The surface covered by this nanobody is a mostly helical patch on a transposase family protein from an unclassified Spiroplasma, where leucines lie among lysines, acidic residues and amides. The structures and binding effects described here all come from computation, and none has been measured.

Target sequence: MTYFELKDKSDQYFRKIVGINKLVFNEILNILLEHQKLKTTIGGRPYKMSIEDRLVMSLRYLYENRTYHSIGAEYGMVDTTALRNIRSIEDILIKNNKFNNLTNKNIFLKRRIKK

Starting nanobody: EVQLVESGGGVVQPGGSLRLSCAASGFPVSTSDMYWYRQAAGIERELIAAIESNGSTNYVDSVKGRFTISRDNSENTMYLQMNSLRAEDTGLYYCATVLRDRRGVSYRYWGQGTLVTVSS

Predicted structure:
């Protein structure tokens, strides 16, 4: 499931797939884009997967309580690559004060504490 | 070159109305998700409204029913109609978009902002 496939769906459908609405998704995306802007001054190749798709994968991993193997297979990567992508996004968000104020912080914690 | 230029801000009394414009160049508004943010003094920018490329609109609760986001694709311009303005609506209003380049790298673009002052 890619961001391109999701962006044109209803807000209700989007929330059922990724666990948050489109406005909250955009706020999280803004945090990631600001971080990306700061890092691009060093150079290097961009990721093959867009930052939007990486965020969708990470949110689905948490919301659906997936394994790295399972979510990685869906997105065409091995489990260690999925882990690196998801941890990279989590590390950026955990350290960001704007993210700490977002209403959906508990969704990530609930997904990590699998019932 | 991607540019966003806001206009239409000004001084208005409580209960009044203003219409903001965001003139876009370097990309088509019709294929882009567009956003309005506002920034009150001493506060971080907050997202208030969005219009998606498919025409769907979304609003935060504090502006629902009072603000209407729209666009005119032939003028490549997005609008924010603000009715029933309150003192707490005072601030600098920015339009924004997110675009991807040929490599798939995403960039957020901001306008410079237009000031709205709601005072008696």

Residues are numbered sequentially along each chain, without an antibody numbering scheme. In the binder's first antigen-binding loop, CDR1, Asp33 forms a salt bridge with target Lys7, and Tyr35 hydrogen-bonds to target Asn26. CDR2 meets target Lys7, Lys22 and Leu23, while CDR3 reaches toward target Asn30, Leu33, Gln36 and Glu52. The framework also contributes, with Leu47 resting on target Leu23 and Glu27. Each candidate is made from, and compared with, the best design so far, called the working design.

## Candidate 1: positions 31 and 58

Mutating binder Thr31 to Ser and Asn58 to Glu is predicted to be strongly deleterious. Thr31 has no steady partner, whereas Asn58 lies against target Leu23. The candidate cannot be placed reliably on the target, so its contacts are unknown and neither mutation can be singled out.

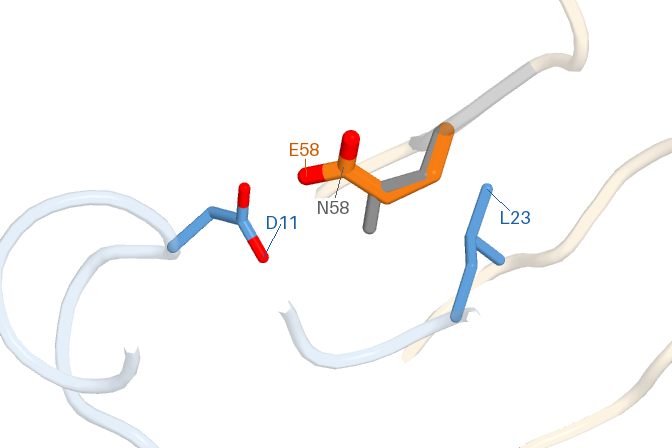
Asn58 to Glu, overlaid on the earlier pose, with the old side chain gray, the new one orange, and target Asp11 and Leu23 blue. The close-ups each come from a single predicted structure, whose polar contacts are dashed; only those that persist from model to model count as bonds in the text.

## Candidate 2: positions 33 and 52

With Asp33 to Tyr and Glu52 to Asp, the binder comes out far behind in the prediction. The original carboxylates pair with target Lys7 and Lys22, respectively. Removing one charge and shortening the reach of the other could disrupt both salt bridges, although no dependable model of the complex emerges to show it.

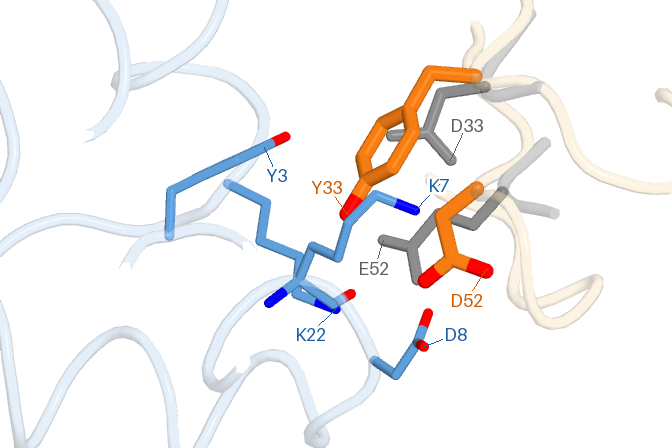
Asp33 to Tyr and Glu52 to Asp, overlaid on the earlier pose, near target Tyr3, Lys7, Asp8 and Lys22.

## Candidate 3: positions 52 and 98

Binder Glu52 to Tyr and Val98 to Thr together raise predicted affinity sharply. Tyr52 gives up the salt bridge to target Lys22 but still lies against that residue, plausibly because an aromatic ring suits the hydrocarbon stem of lysine. Thr98 only grazes target Leu33, where valine packed, and target Glu52. Elsewhere, binder Ser53 gains a hydrogen bond to target Asp8, and binder Tyr37 loses one to target Glu27. The credit cannot be divided, and both mutations enter the working design.

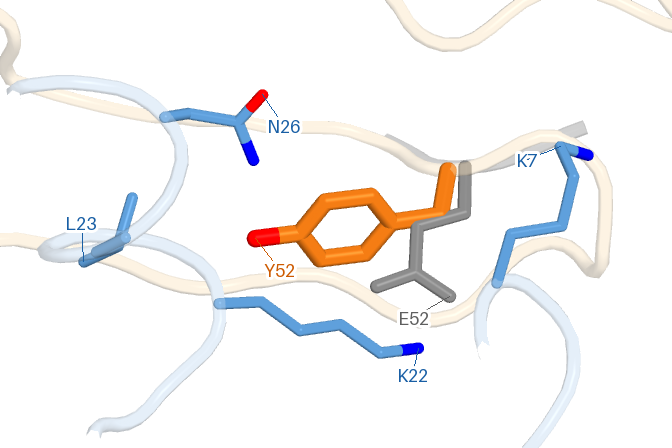
Glu52 to Tyr beside target Lys7, Lys22, Leu23 and Asn26.

## Candidate 4: positions 58 and 98

Asn58 to Gln with Thr98 to Ala is expected to give a much weaker binder. Like asparagine in the working design, Gln58 hydrogen-bonds to target Asp11 and contacts Leu23, and it adds packing against Asp11. Ala98 remains marginal at target Leu33, while binder Val105 now meets target Pro46. These contacts do not explain the loss.

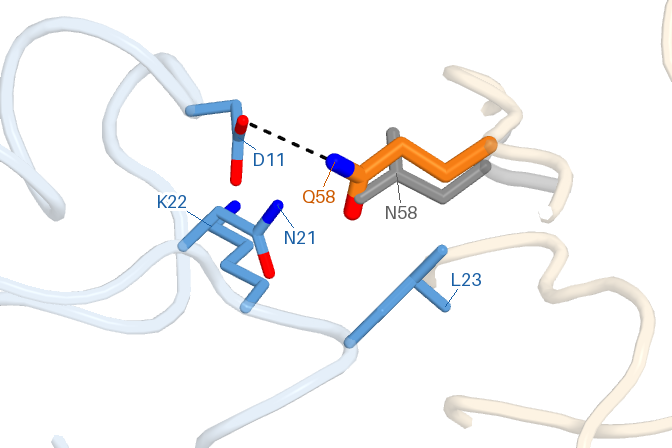
Asn58 to Gln with target Asp11, Asn21, Lys22 and Leu23.

## Candidate 5: positions 50 and 53

The pairing of Ala50 to Gly and Ser53 to Asp is predicted to destabilize the complex. Position 50 hardly reaches target Leu23 in either form. Ser53 hydrogen-bonds to both Lys7 and Asp8 of the target; aspartate forms a salt bridge with the lysine but brings negative charge close to Asp8. Repulsion may be responsible, though the flexibility of glycine could also contribute.

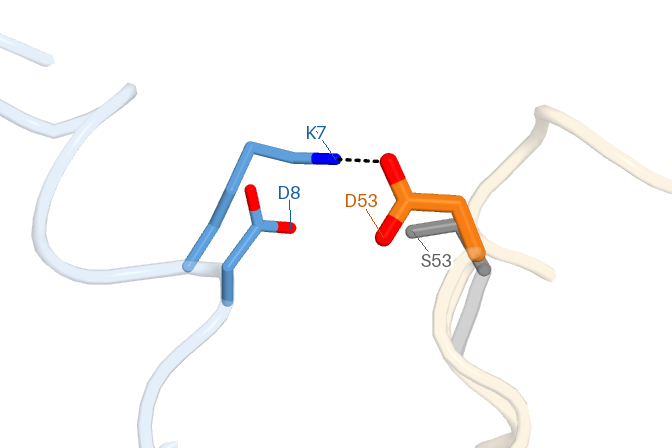
Ser53 to Asp next to target Lys7 and Asp8.

## Candidate 6: positions 58 and 108

When Asn58 to Glu is combined with Arg108 to Val, predicted affinity falls steeply. Asn58 had engaged target Asp11 and Leu23, and Arg108 had hydrogen-bonded to target Asn30 while lying along it and Leu33. Valine lacks that reach and polarity, and glutamate might repel Asp11, but without a credible bound arrangement both explanations remain conjecture.

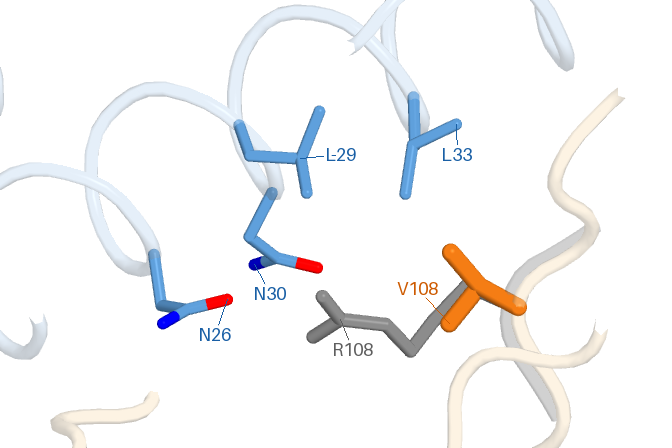
Arg108 to Val, overlaid on the earlier pose, near target Asn26, Leu29, Asn30 and Leu33.

## Candidate 7: position 54

Asn54 to Leu is predicted to be beneficial. Asparagine had hydrogen-bonded to the backbone of target Asp8. With leucine there is still a backbone hydrogen bond to Asp8, and the residue now packs against it as well. Binder Asp33 also settles against target Lys7, and Tyr52 gains a hydrogen bond to target Asn26. The gain probably reflects a closer fit, and Leu54 is carried forward.

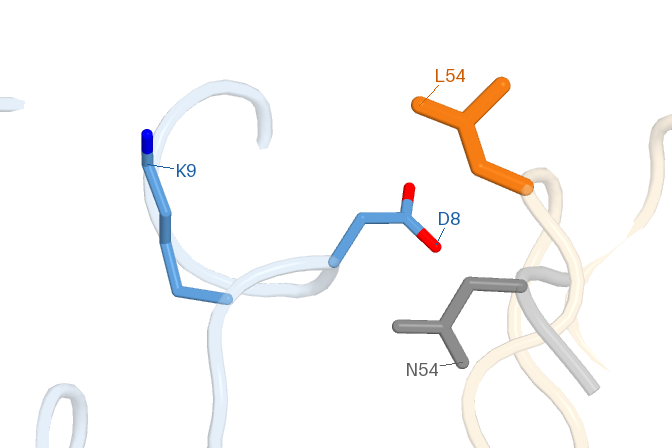
Asn54 to Leu beside target Asp8 and Lys9.

## Candidate 8: position 53

Ser53 to Asp, now on its own, comes out behind in the prediction. Hydrogen bonds to target Lys7 and Asp8 again give way to a salt bridge with the first and a like charge near the second. A hydroxyl can both accept and donate hydrogen bonds, which appears to suit these oppositely charged neighbors better.

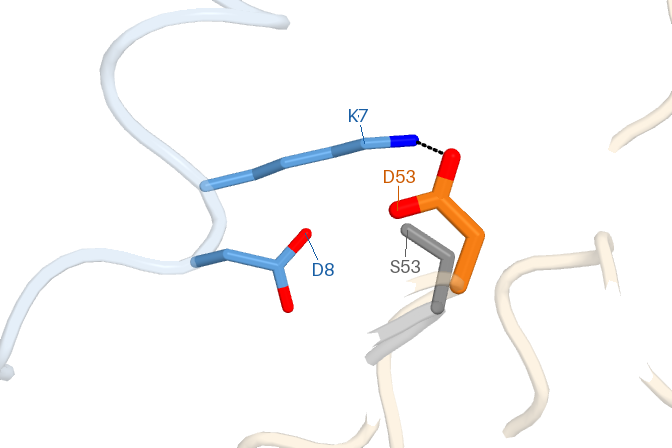
Ser53 to Asp, shown with target Lys7 and Asp8.

## Candidate 9: position 54

Leu54 to Tyr is predicted to destabilize the complex greatly. Where leucine engaged target Asp8, tyrosine lies against Lys7 and Asp8 and hydrogen-bonds to Lys22 and the Lys9 backbone. Binder Asp33 and Asn58 gain hydrogen bonds too. However, binder Leu47 loses its backbone hydrogen bond to target Glu27, and binder Arg100 its salt bridge to target Glu52. Accommodating the ring may shift the binder at the expense of distant contacts.

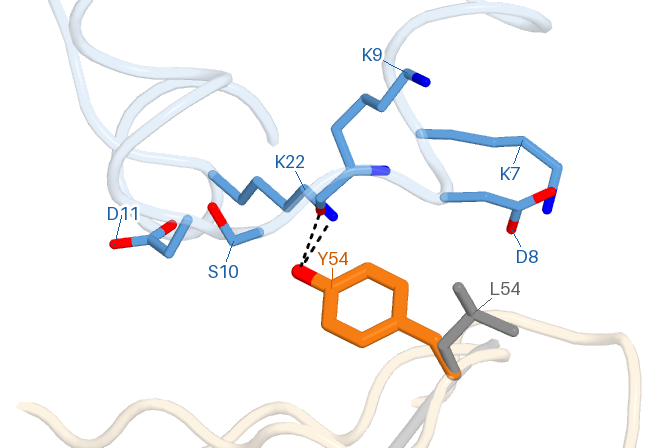
Leu54 to Tyr, with the old binder overlaid on the new pose, near target Lys7 through Asp11 and Lys22.

## Candidate 10: position 53

Changing Ser53 to Arg lowers predicted affinity. Arginine mirrors the aspartate case, pairing with target Asp8 while placing positive charge near Lys7. Binder Asn58 gains a hydrogen bond to target Asp11, but Tyr52 and Leu54 lose theirs to target Asn26 and Asp8, and Asp33 loses its packing against Lys7. Either charge at position 53 seems to satisfy one neighbor at the cost of the other.

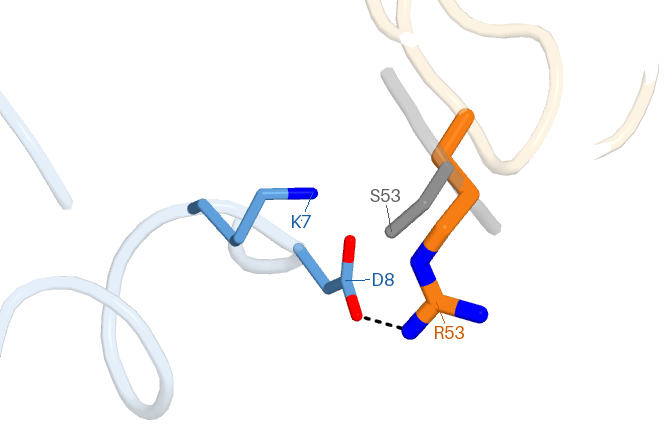
Ser53 to Arg next to target Lys7 and Asp8.

## Candidate 11: position 59

Tyr59 to Trp is predicted to be essentially neutral. Both rings merely brush target Leu23, so the larger one apparently adds nothing useful. The working design keeps tyrosine.

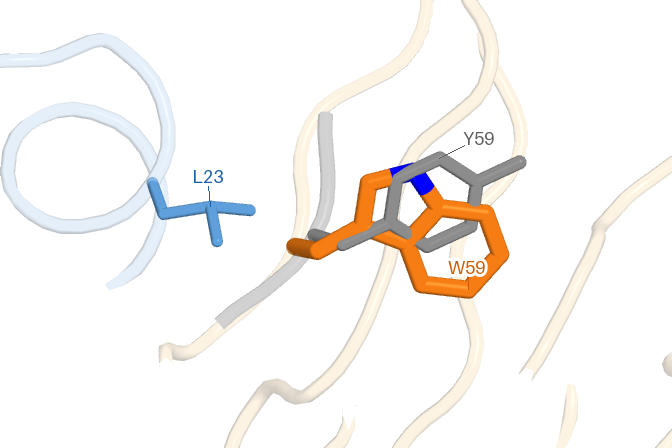
Tyr59 to Trp near target Leu23.

## Candidate 12: positions 52 and 100

The candidate carrying Tyr52 to His and Arg100 to Asn is expected to be a far weaker binder. Tyr52 had rested on target Lys22 and hydrogen-bonded to Asn26, while Arg100 made a hydrogen bond to target Ser50 and a salt bridge to target Glu52. The smaller replacements may weaken either site, but their placement is too uncertain to tell.

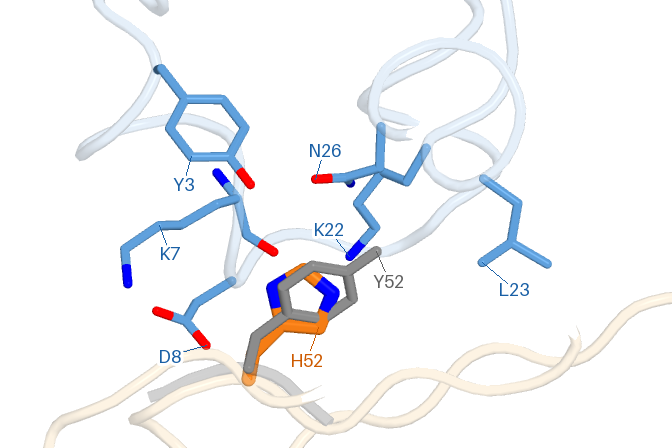
Tyr52 to His, overlaid on the earlier pose, among target Tyr3, Lys7, Asp8, Lys22, Leu23 and Asn26.

## Candidate 13: position 58

Asn58 to Asp is predicted to stabilize the complex. Nearly identical in shape to asparagine, aspartate preserves the packing against target Lys22 and Leu23 and adds a salt bridge to Lys22. That attraction seems to outweigh the nearby negative charge of target Asp11. The longer glutamate appeared only alongside other mutations, so a preference for a short side chain is plausible but unproven. Asp58 joins the working design.

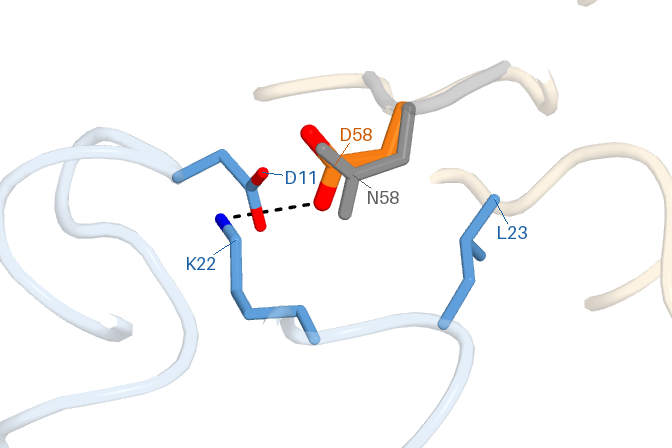
Asn58 to Asp with target Asp11, Lys22 and Leu23.

## Candidate 14: position 33

Asp33 to Tyr, made alone, is predicted to be highly deleterious. Aspartate both packs against target Lys7 and pairs with its charge, whereas the tyrosine variant finds no convincing position on the target. Lost charge, added bulk or both could be responsible.

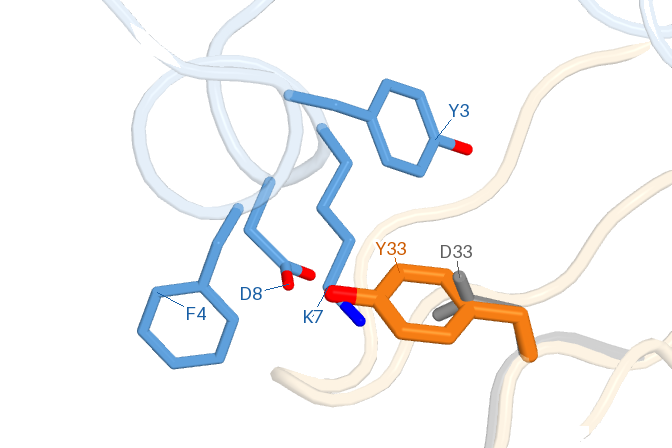
Asp33 to Tyr, overlaid on the earlier pose, near target Tyr3, Phe4, Lys7 and Asp8.

## Candidate 15: position 33

With Asp33 to Gln, predicted affinity drops markedly. Glutamine hydrogen-bonds to target Tyr3 instead of engaging Lys7. Binder Leu47 also loses packing against target Asn26 and its backbone bond to Glu27, and Ser53 releases target Asp8. Since both neutral replacements fare badly, the salt bridge probably anchors the interface.

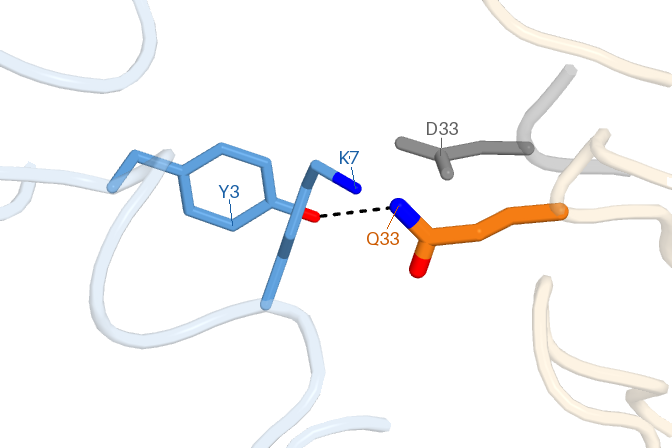
Asp33 to Gln beside target Tyr3 and Lys7.

## Candidate 16: positions 52 and 100

Tyr52 to Thr plus Arg100 to Tyr comes out far behind in the prediction. In the current working design, Tyr52 lies against target Lys7 and Lys22, while Arg100 only skims target Ser50. Loss of the ring at 52 is therefore a reasonable suspect, but the mutations are not separated and the new contacts cannot be assigned.

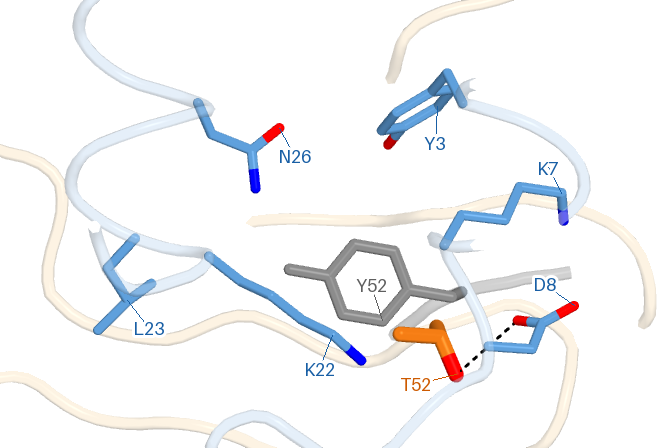
Tyr52 to Thr, overlaid on the earlier pose, among target Tyr3, Lys7, Asp8, Lys22, Leu23 and Asn26.

## Candidate 17: positions 52 and 56

Together, Tyr52 to His and Ser56 to Asp are predicted to destabilize the complex severely. No trustworthy bound structure results. Histidine may cover target Lys7 and Lys22 less well than tyrosine, and aspartate may repel target Asp8, to which Ser56 had hydrogen-bonded.

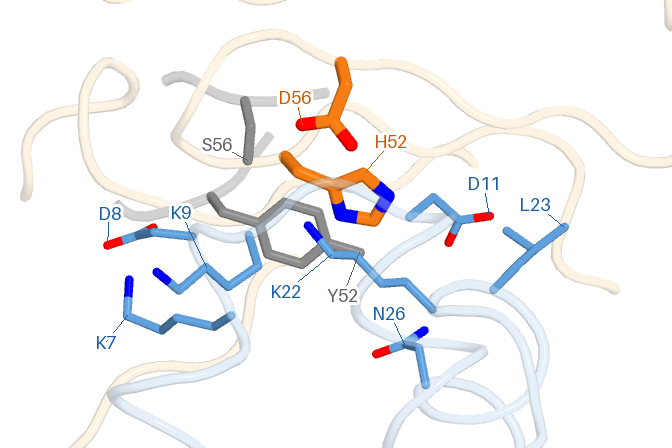
Tyr52 to His and Ser56 to Asp, overlaid on the earlier pose, with target Lys7, Asp8, Lys9, Asp11, Lys22, Leu23 and Asn26.

## Candidate 18: position 54

Leu54 to Tyr, this time in the presence of Asp58, is expected to yield a much weaker binder. Tyrosine still touches target Asp8 but lacks leucine's backbone hydrogen bond to it. Binder Ser53 and Ser56 also lose their bonds to Asp8, and Asp58 its packing against target Lys22, suggesting that the ring unsettles CDR2.

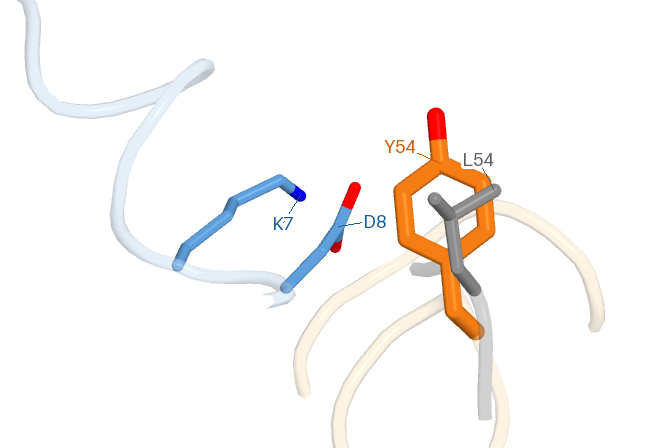
Leu54 to Tyr beside target Lys7 and Asp8.

## The resulting design

The best design overall is candidate 13, which carries Glu52 to Tyr, Asn54 to Leu, Asn58 to Asp and Val98 to Thr. It comes out far ahead of the starting nanobody in the prediction, and its interface is modelled with confidence.

Final sequence: EVQLVESGGGVVQPGGSLRLSCAASGFPVSTSDMYWYRQAAGIERELIAAIYSLGSTDYVDSVKGRFTISRDNSENTMYLQMNSLRAEDTGLYYCATTLRDRRGVSYRYWGQGTLVTVSS

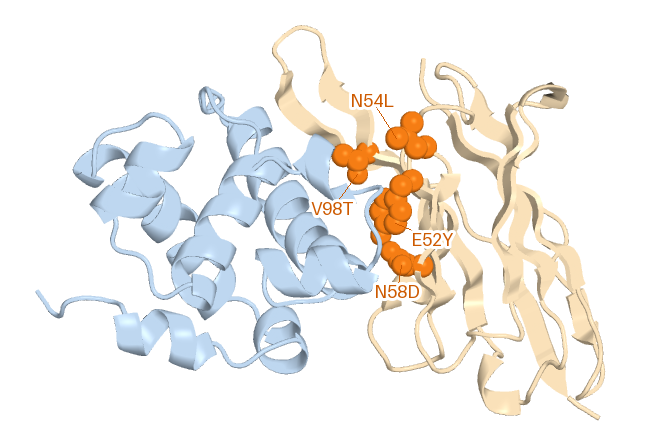
The whole final complex, with the target pale blue, the binder pale orange and the side chains that differ from the start as orange spheres.

The predictions favor a binder fitted closely around target Lys7, Asp8 and Lys22. Aspartates at binder positions 33 and 58 pair with Lys7 and Lys22, respectively, and tyrosine at 52 lies against both. Target Asp8 is served by small neutral hydroxyl groups at 53 and 56 and by leucine at 54. Beyond this cluster, binder Tyr35 and Leu47 cover the target helix bearing Leu23, Asn26 and Glu27, Ser106 bonds to target Gln36 and Glu52, Arg108 rests on target Leu33, and Arg45 makes a backbone hydrogen bond with target Lys98. None of these supporting positions is mutated alone, so their preferences remain open.

The predictions disfavor neutral replacements for Asp33, a charge of either sign at 53 and tyrosine at 54. With less certainty, because the evidence comes from paired mutations, they also discourage smaller residues at 52 and longer ones at 58. On this surface of mixed charges, a new contact is expected to help chiefly when it leaves the surrounding ones intact.